Minibinder mutations against a Zn-dependent protease

The target is a Zn-dependent protease.

Target sequence: MIRISREEFEEAVDDALDSLPEEVARTIAESNVAILIQEEPTPEQSGGSELLGLYEGIPLDQRSVFQGYAQPDRIFIFRGPLQRHASSREHLVEEIAVTVLHEIGHLFGISDARLHELGWG

Starting binder sequence: SEEEKARRRLLRFLERLREKLKKRGVSPERIVRVLMIFYMVILILFGFPGMSEEEVRKEAEKIAKRGQ

Every structure and binding outcome here is a computed prediction, not a measurement.

1. Is the Val34Leu + Phe46Tyr candidate better than the starting design, worse, or tied? Worse, by prediction. In the starting binder, Val34 rests against target Glu94 and Ala97, and Phe46 against target Pro21 and Glu23. With both enlarged, the candidate has no reliable placement on the target. Crowding is possible, but neither mutation can be singled out. The starting design remains the current lead.

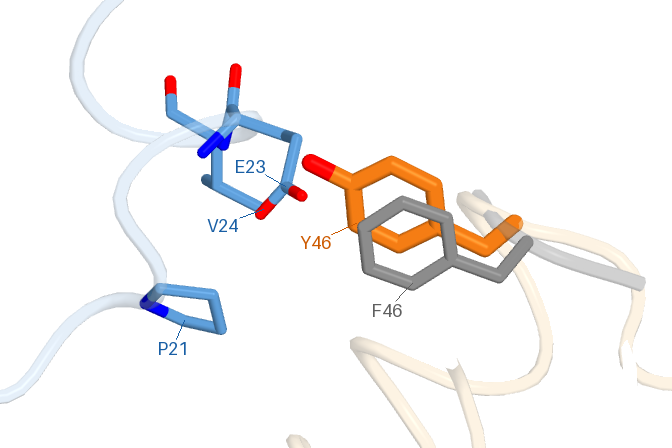
Binder Phe46Tyr near target Pro21, Glu23 and Val24, with the old side chain gray, the new one orange and target residues blue. Dashes in these pictures mark polar contacts in a single prediction; a bond that most other predictions lack is treated as absent in the text.

2. Does Ile44Ala bind better or worse than the current lead? Better; predicted binding improves. Alanine keeps isoleucine's contact with target Ile110, while binder Arg16 gains packing against target Ser19 and a hydrogen bond to the target's Leu20 backbone. Less bulk on the second helix may let the binder settle more closely. Ile44Ala is carried forward.

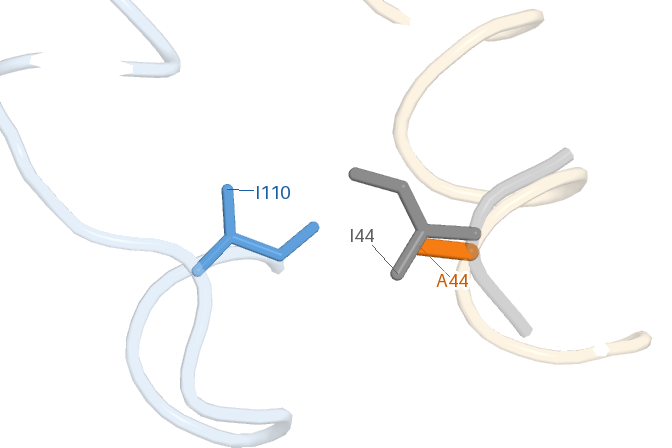
Binder Ile44Ala beside target Ile110.

3. Suppose Leu17Ala + Met40Tyr were present: would the binder be poorer? Yes, it is predicted to be far poorer. In the current lead, Leu17 touches target Ser19 and Met40 touches target Leu118. One mutation shortens a nonpolar side chain, the other swaps a flexible chain for a bulky ring, and no convincing complex results. Either could be responsible.

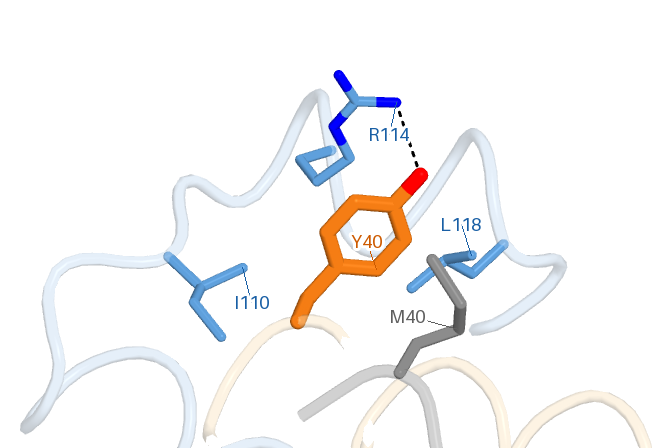
Binder Met40Tyr with target Ile110, Arg114 and Leu118.

4. Does Arg33Met make a better binder? No, a far worse one in the prediction. Binder Arg33 forms salt bridges with target Glu94 and Glu95, lies against Val98 and hydrogen-bonds to the Gly119 backbone. Methionine offers length without charge or a side-chain hydrogen-bond donor, which probably explains why this candidate cannot be placed with confidence.

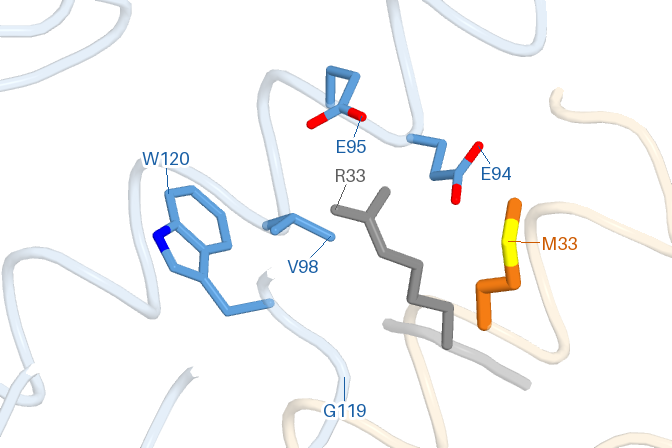
Binder Arg33Met, overlaid on the earlier design's pose, with target Glu94, Glu95, Val98 and Gly119.

5. Does Phe13Val + Ile42Met help, hurt, or make no difference? It hurts predicted binding. Both binder positions still touch target Pro21, and Met42 also reaches target Val24, so the contacts alone do not explain the drop. Valine's smaller surface and weaker preference for helices may matter, but its effect is not isolated.

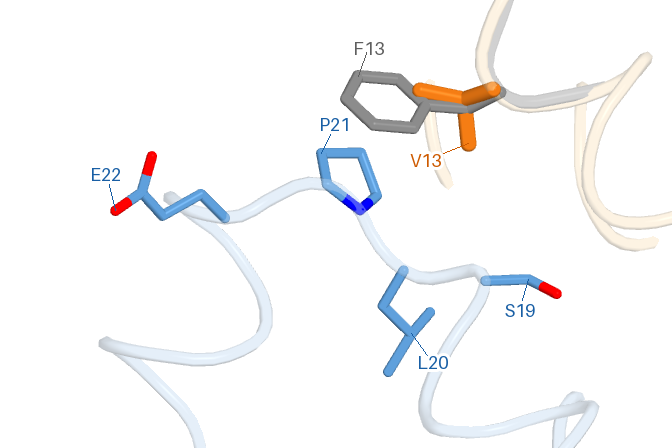
Binder Phe13Val beside target Ser19, Leu20, Pro21 and Glu22.

6. Does Leu17Lys + Phe38Pro weaken the binder? Yes, modelled binding is far weaker. In the current lead, Leu17 meets target Ser19, and Phe38 spans target Ser19, Leu20 and Leu101. The candidate has no dependable bound arrangement. Proline removes the ring and tends to break helices, while lysine puts charge at a packing position; both plausibly contribute.

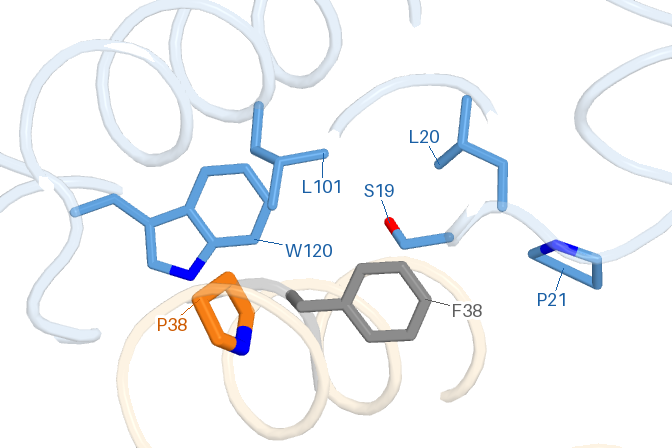
Binder Phe38Pro with target Ser19, Leu20, Pro21 and Leu101.

7. Is Arg16Glu + Arg33Lys better, worse, or a tie? Far worse, as computed. Binder Arg16 donates hydrogen bonds to the target backbone at Asp18, Ser19 and Leu20, which glutamate cannot do. Lysine keeps the charge Arg33 offers target Glu94 and Glu95, but has less reach and fewer donors. The candidate's position on the target is uncertain, as is each mutation's share of the loss.

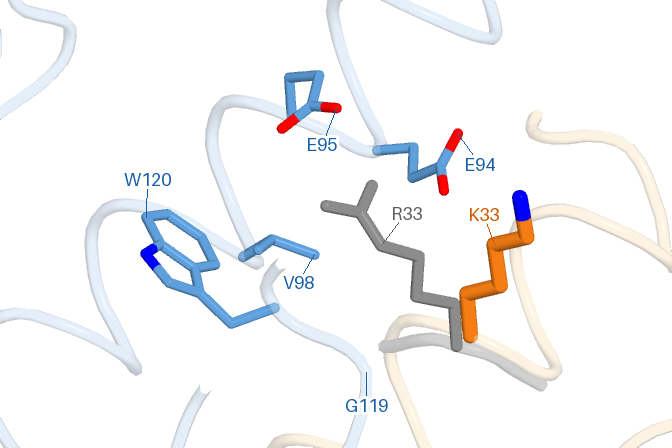
Binder Arg33Lys, overlaid on the earlier design's pose, with target Glu94, Glu95 and Gly119.

8. Would an Ile37His candidate bind better or worse than the current lead? Worse; predicted binding drops. Histidine keeps isoleucine's contacts with target Val98 and Trp120 and adds Leu101. Binder Phe38 gains target Pro21, but binder Arg16 loses its packing and hydrogen bond with target Ser19. That loss, or a polar ring with no hydrogen-bond partner in a nonpolar patch, may outweigh the gains.

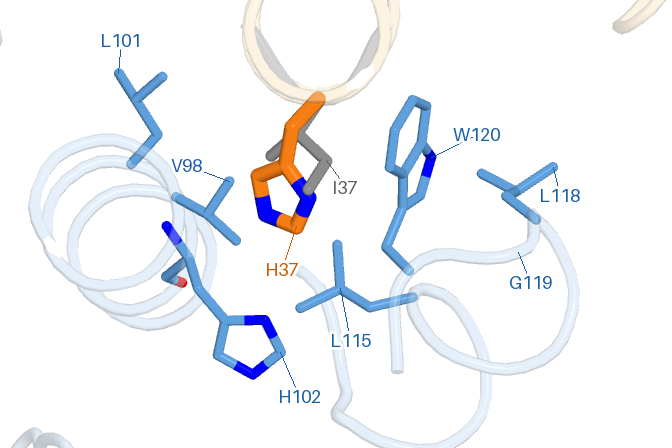
Binder Ile37His among target Val98, Leu101 and Trp120.

9. With Val41Leu present, would the binder be poorer? No, it is predicted to be far better. Binder Val41 only grazes target Leu101, Ile110 and Leu115, whereas the longer leucine packs against target Leu101 and Trp120, probably filling hydrophobic space that valine leaves open. Binder Arg24 gains a backbone hydrogen bond with target Arg89, though binder Ala44 leaves target Ile110. Val41Leu joins the current lead.

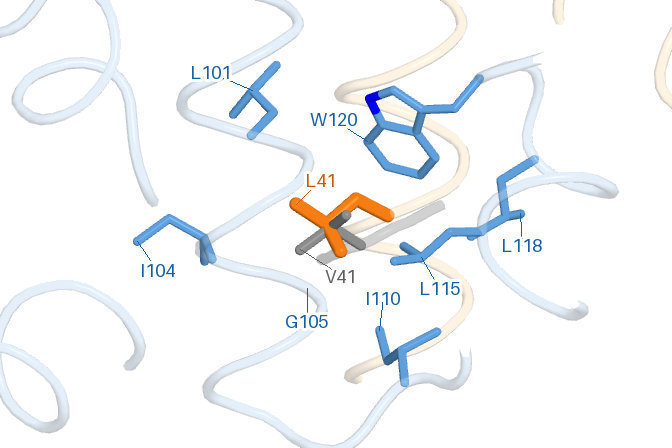
Binder Val41Leu among target Leu101, Ile110, Leu115 and Trp120.

10. Does Arg24His improve the binder? No, the prediction is worse. Histidine still touches target Glu11 and Val93 and keeps the backbone bond with Arg89, but arginine's salt bridges to target Glu11 and Asp15 give way to a hydrogen bond with Asp15. Losing the charge pairing is the likely cost, despite a new contact between binder Val26 and target Glu90.

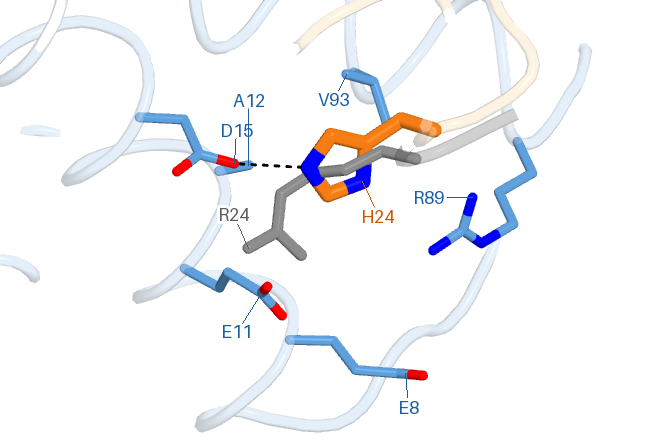
Binder Arg24His with target Glu11, Asp15, Arg89 and Val93.

11. Is Phe38Lys helpful, harmful, or neutral? Very harmful to predicted binding. The binder's phenylalanine ring lies against target Ser19, Leu20 and Leu101, and with lysine no trustworthy complex emerges. Burying a charge beside those leucines is probably costly.

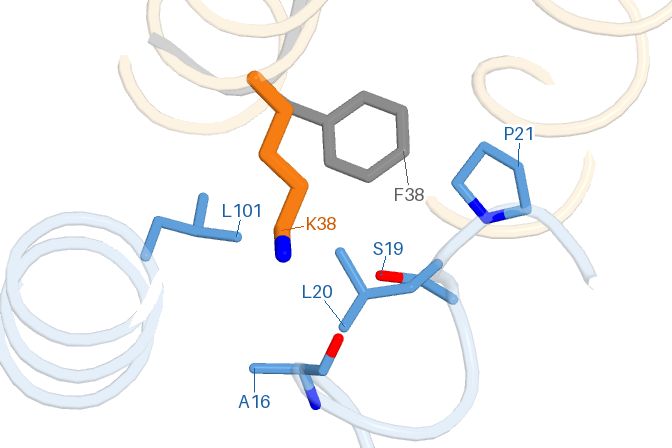
Binder Phe38Lys, overlaid on the earlier design's pose, with target Ser19, Leu20 and Leu101.

12. Does Phe38Tyr make a weaker binder? No, expected binding is about unchanged. Tyrosine retains the ring's contacts with target Ser19, Leu20 and Leu101, adds Pro21 and hydrogen-bonds to the Ser19 backbone. The aromatic ring seems to be what matters, and the new bond may only repay the cost of stripping water from the hydroxyl. The current lead keeps Phe38.

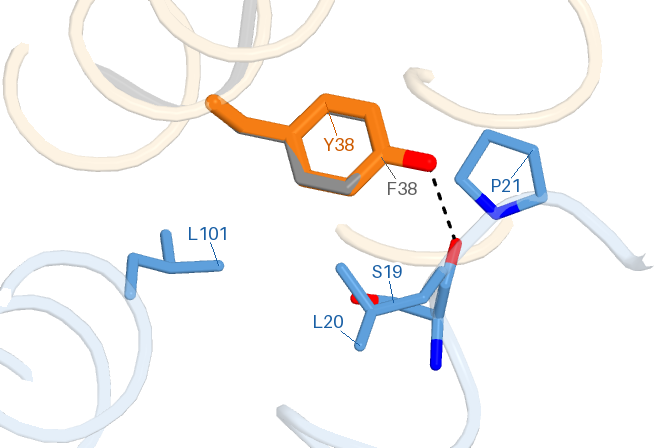
Binder Phe38Tyr with target Ser19, Leu20, Pro21 and Leu101.

13. Does Leu17Met + Ile37Gly come out better, worse, or tied? Far worse, by prediction. Methionine preserves the contact with target Ser19. Binder Ile37 packs against target Val98, Leu101 and Trp120, whereas glycine merely brushes Trp120. Binder Ala44 regains target Ile110, and binder Phe13 loses target Glu22. A cavity and a looser helix at glycine are plausible causes, though the mutations are not tested separately.

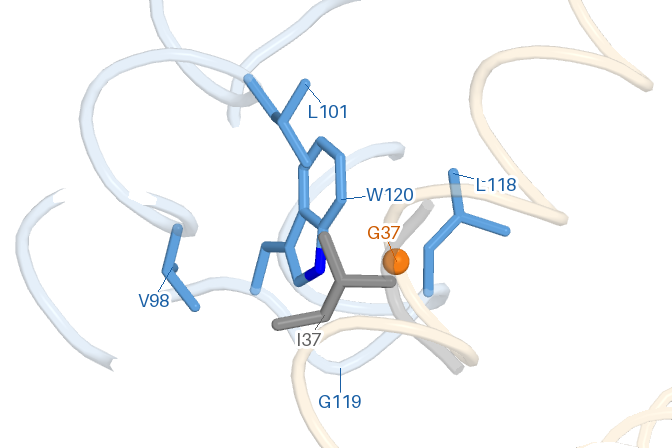
Binder Ile37Gly with target Val98, Leu101 and Trp120.

14. Does Lys20Leu bind better or worse than the current lead? Much worse; computed binding drops sharply. Leucine keeps lysine's contact with target Asp15 and adds Ser19, while binder Phe13 loses target Glu22. These small shifts hardly explain the result. Lysine's positive charge may matter near target Asp15 and Asp18, even without a direct salt bridge.

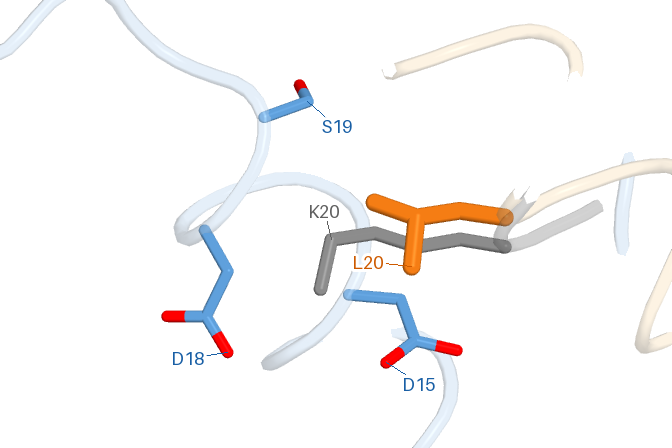
Binder Lys20Leu beside target Asp15, Asp18 and Ser19.

15. Suppose the binder carried Phe13Leu + Met40Ile: would it be poorer? No, far better in the prediction. Leu13 keeps target Pro21 but gives up Glu22. Ile40 keeps methionine's contact with target Leu118 and extends to Gly119 and Trp120. Binder Arg33 shifts its packing from target Val98 to Glu94, and binder Leu43 and Ala44 pick up target Leu118 and Ile110, respectively. Binder Val34 loses target Ala97, and binder Ile37 loses target Leu101. A closer fit to the target's C-terminal stretch may explain the gain, but the credit belongs to the pair, and both are kept.

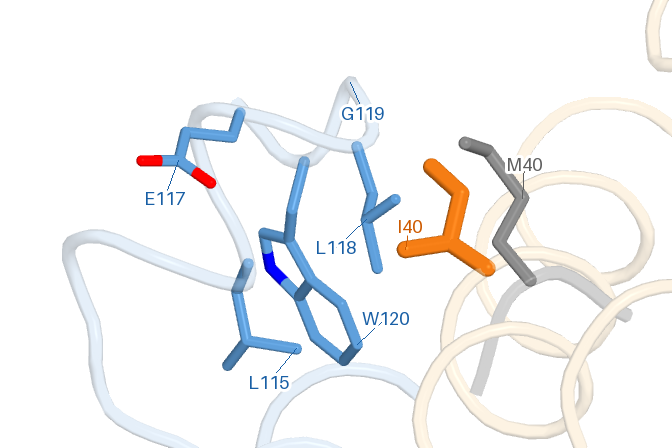
Binder Met40Ile with target Leu118, Gly119 and Trp120.

16. Does Ser27Arg + Arg30Tyr make a better binder? No, it is modelled as far worse. Binder Ser27 hydrogen-bonds with target Glu90 from the loop before the second helix. Binder Arg30 lies along target Glu90 and His91 and forms a salt bridge with Glu94. The candidate finds no clear binding position, suggesting that a new charge in the loop cannot replace this arrangement.

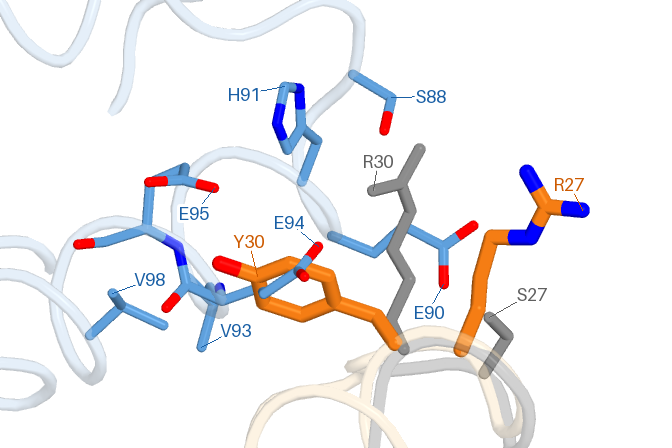
Binder Ser27Arg + Arg30Tyr, overlaid on the earlier design's pose, with target Glu90, His91 and Glu94.

17. Does Arg9Glu + Ile37His help, hurt, or change nothing? It helps predicted binding. Binder position 9 loses its salbridge partner, target Glu23, and makes no lasting target contact. His37 keeps target Val98 and Trp120 and, unlike in candidate 8, hydrogen-bonds to the target's Gly121 backbone. Binder Val34 regains target Ala97, while binder Arg33 loses packing with target Glu94 and its salt bridge to Glu95. Histidine may fit now that it has a polar partner, but Glu9 and the intervening mutations could also matter. Both mutations are carried forward.

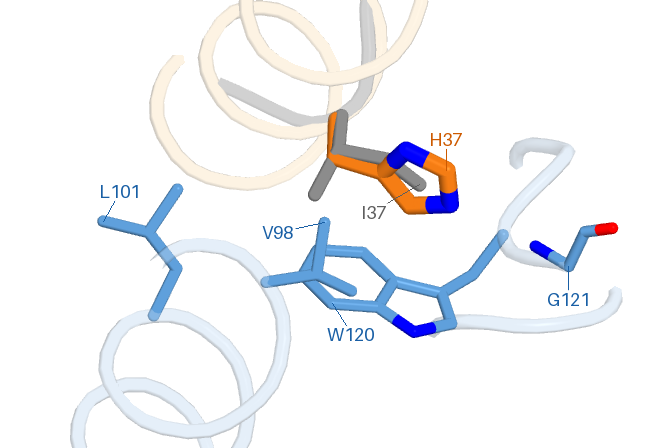
Binder Ile37His with target Val98, Leu101, Trp120 and Gly121.

18. Does Ile42Val weaken the binder? No, predicted binding is about the same. The shorter valine loses steady contact with target Pro21, but binder Phe38 and Phe46 both pick up that proline, which may compensate. The current lead keeps Ile42.

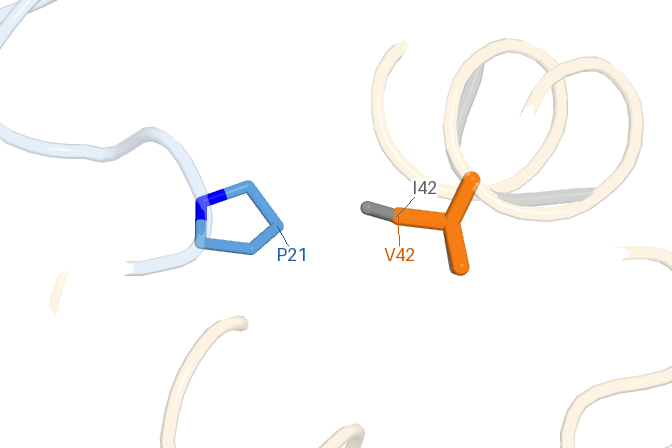
Binder Ile42Val beside target Pro21.

The best design overall is candidate 17, which carries Arg9Glu + Phe13Leu + Ile37His + Met40Ile + Val41Leu + Ile44Ala. It is predicted to bind far better than the start, with a confidently modelled interface.

Final binder sequence: SEEEKARRELLRLLERLREKLKKRGVSPERIVRVLMHFYILILALFGFPGMSEEEVRKEAEKIAKRGQ

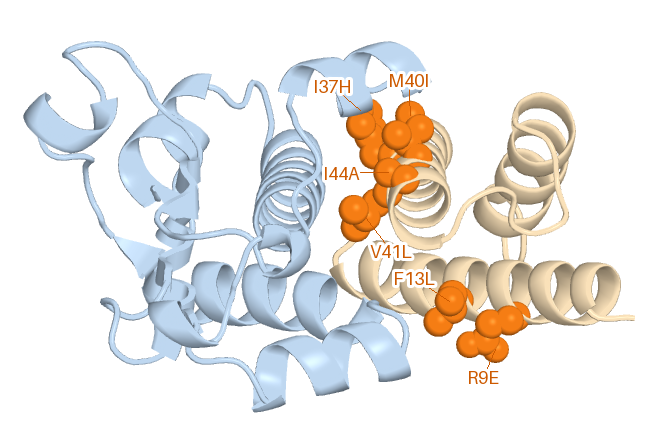
The whole final complex, with the target pale blue, the binder pale orange and side chains that differ from the start as orange spheres.

The predictions favor a binder that combines positive charge with closely fitted nonpolar packing. On the polar side, they favor binder Arg24 facing target Glu11 and Asp15, Lys20 near target Asp15 and Asp18, and Arg33 facing target Glu94. Binder Arg16, Ser27 and Arg30 also look worth keeping for their hydrogen bonds and charge pairing, although they are changed only in pairs.

For packing, they favor an aromatic ring at binder position 38 and leucine at 41, both against target Leu101, and a small alanine at 44 beside target Ile110. Binder Leu13 and Ile40 are favored together. Position 37 appears to need enough bulk to cover target Val98 and Trp120, with histidine favored only in the setting where it also reaches Gly121. The predictions argue against removing the positive charge at binder positions 20, 24 or 33, placing lysine at 38 and, on the evidence of paired mutations, putting glycine at 37 or proline at 38.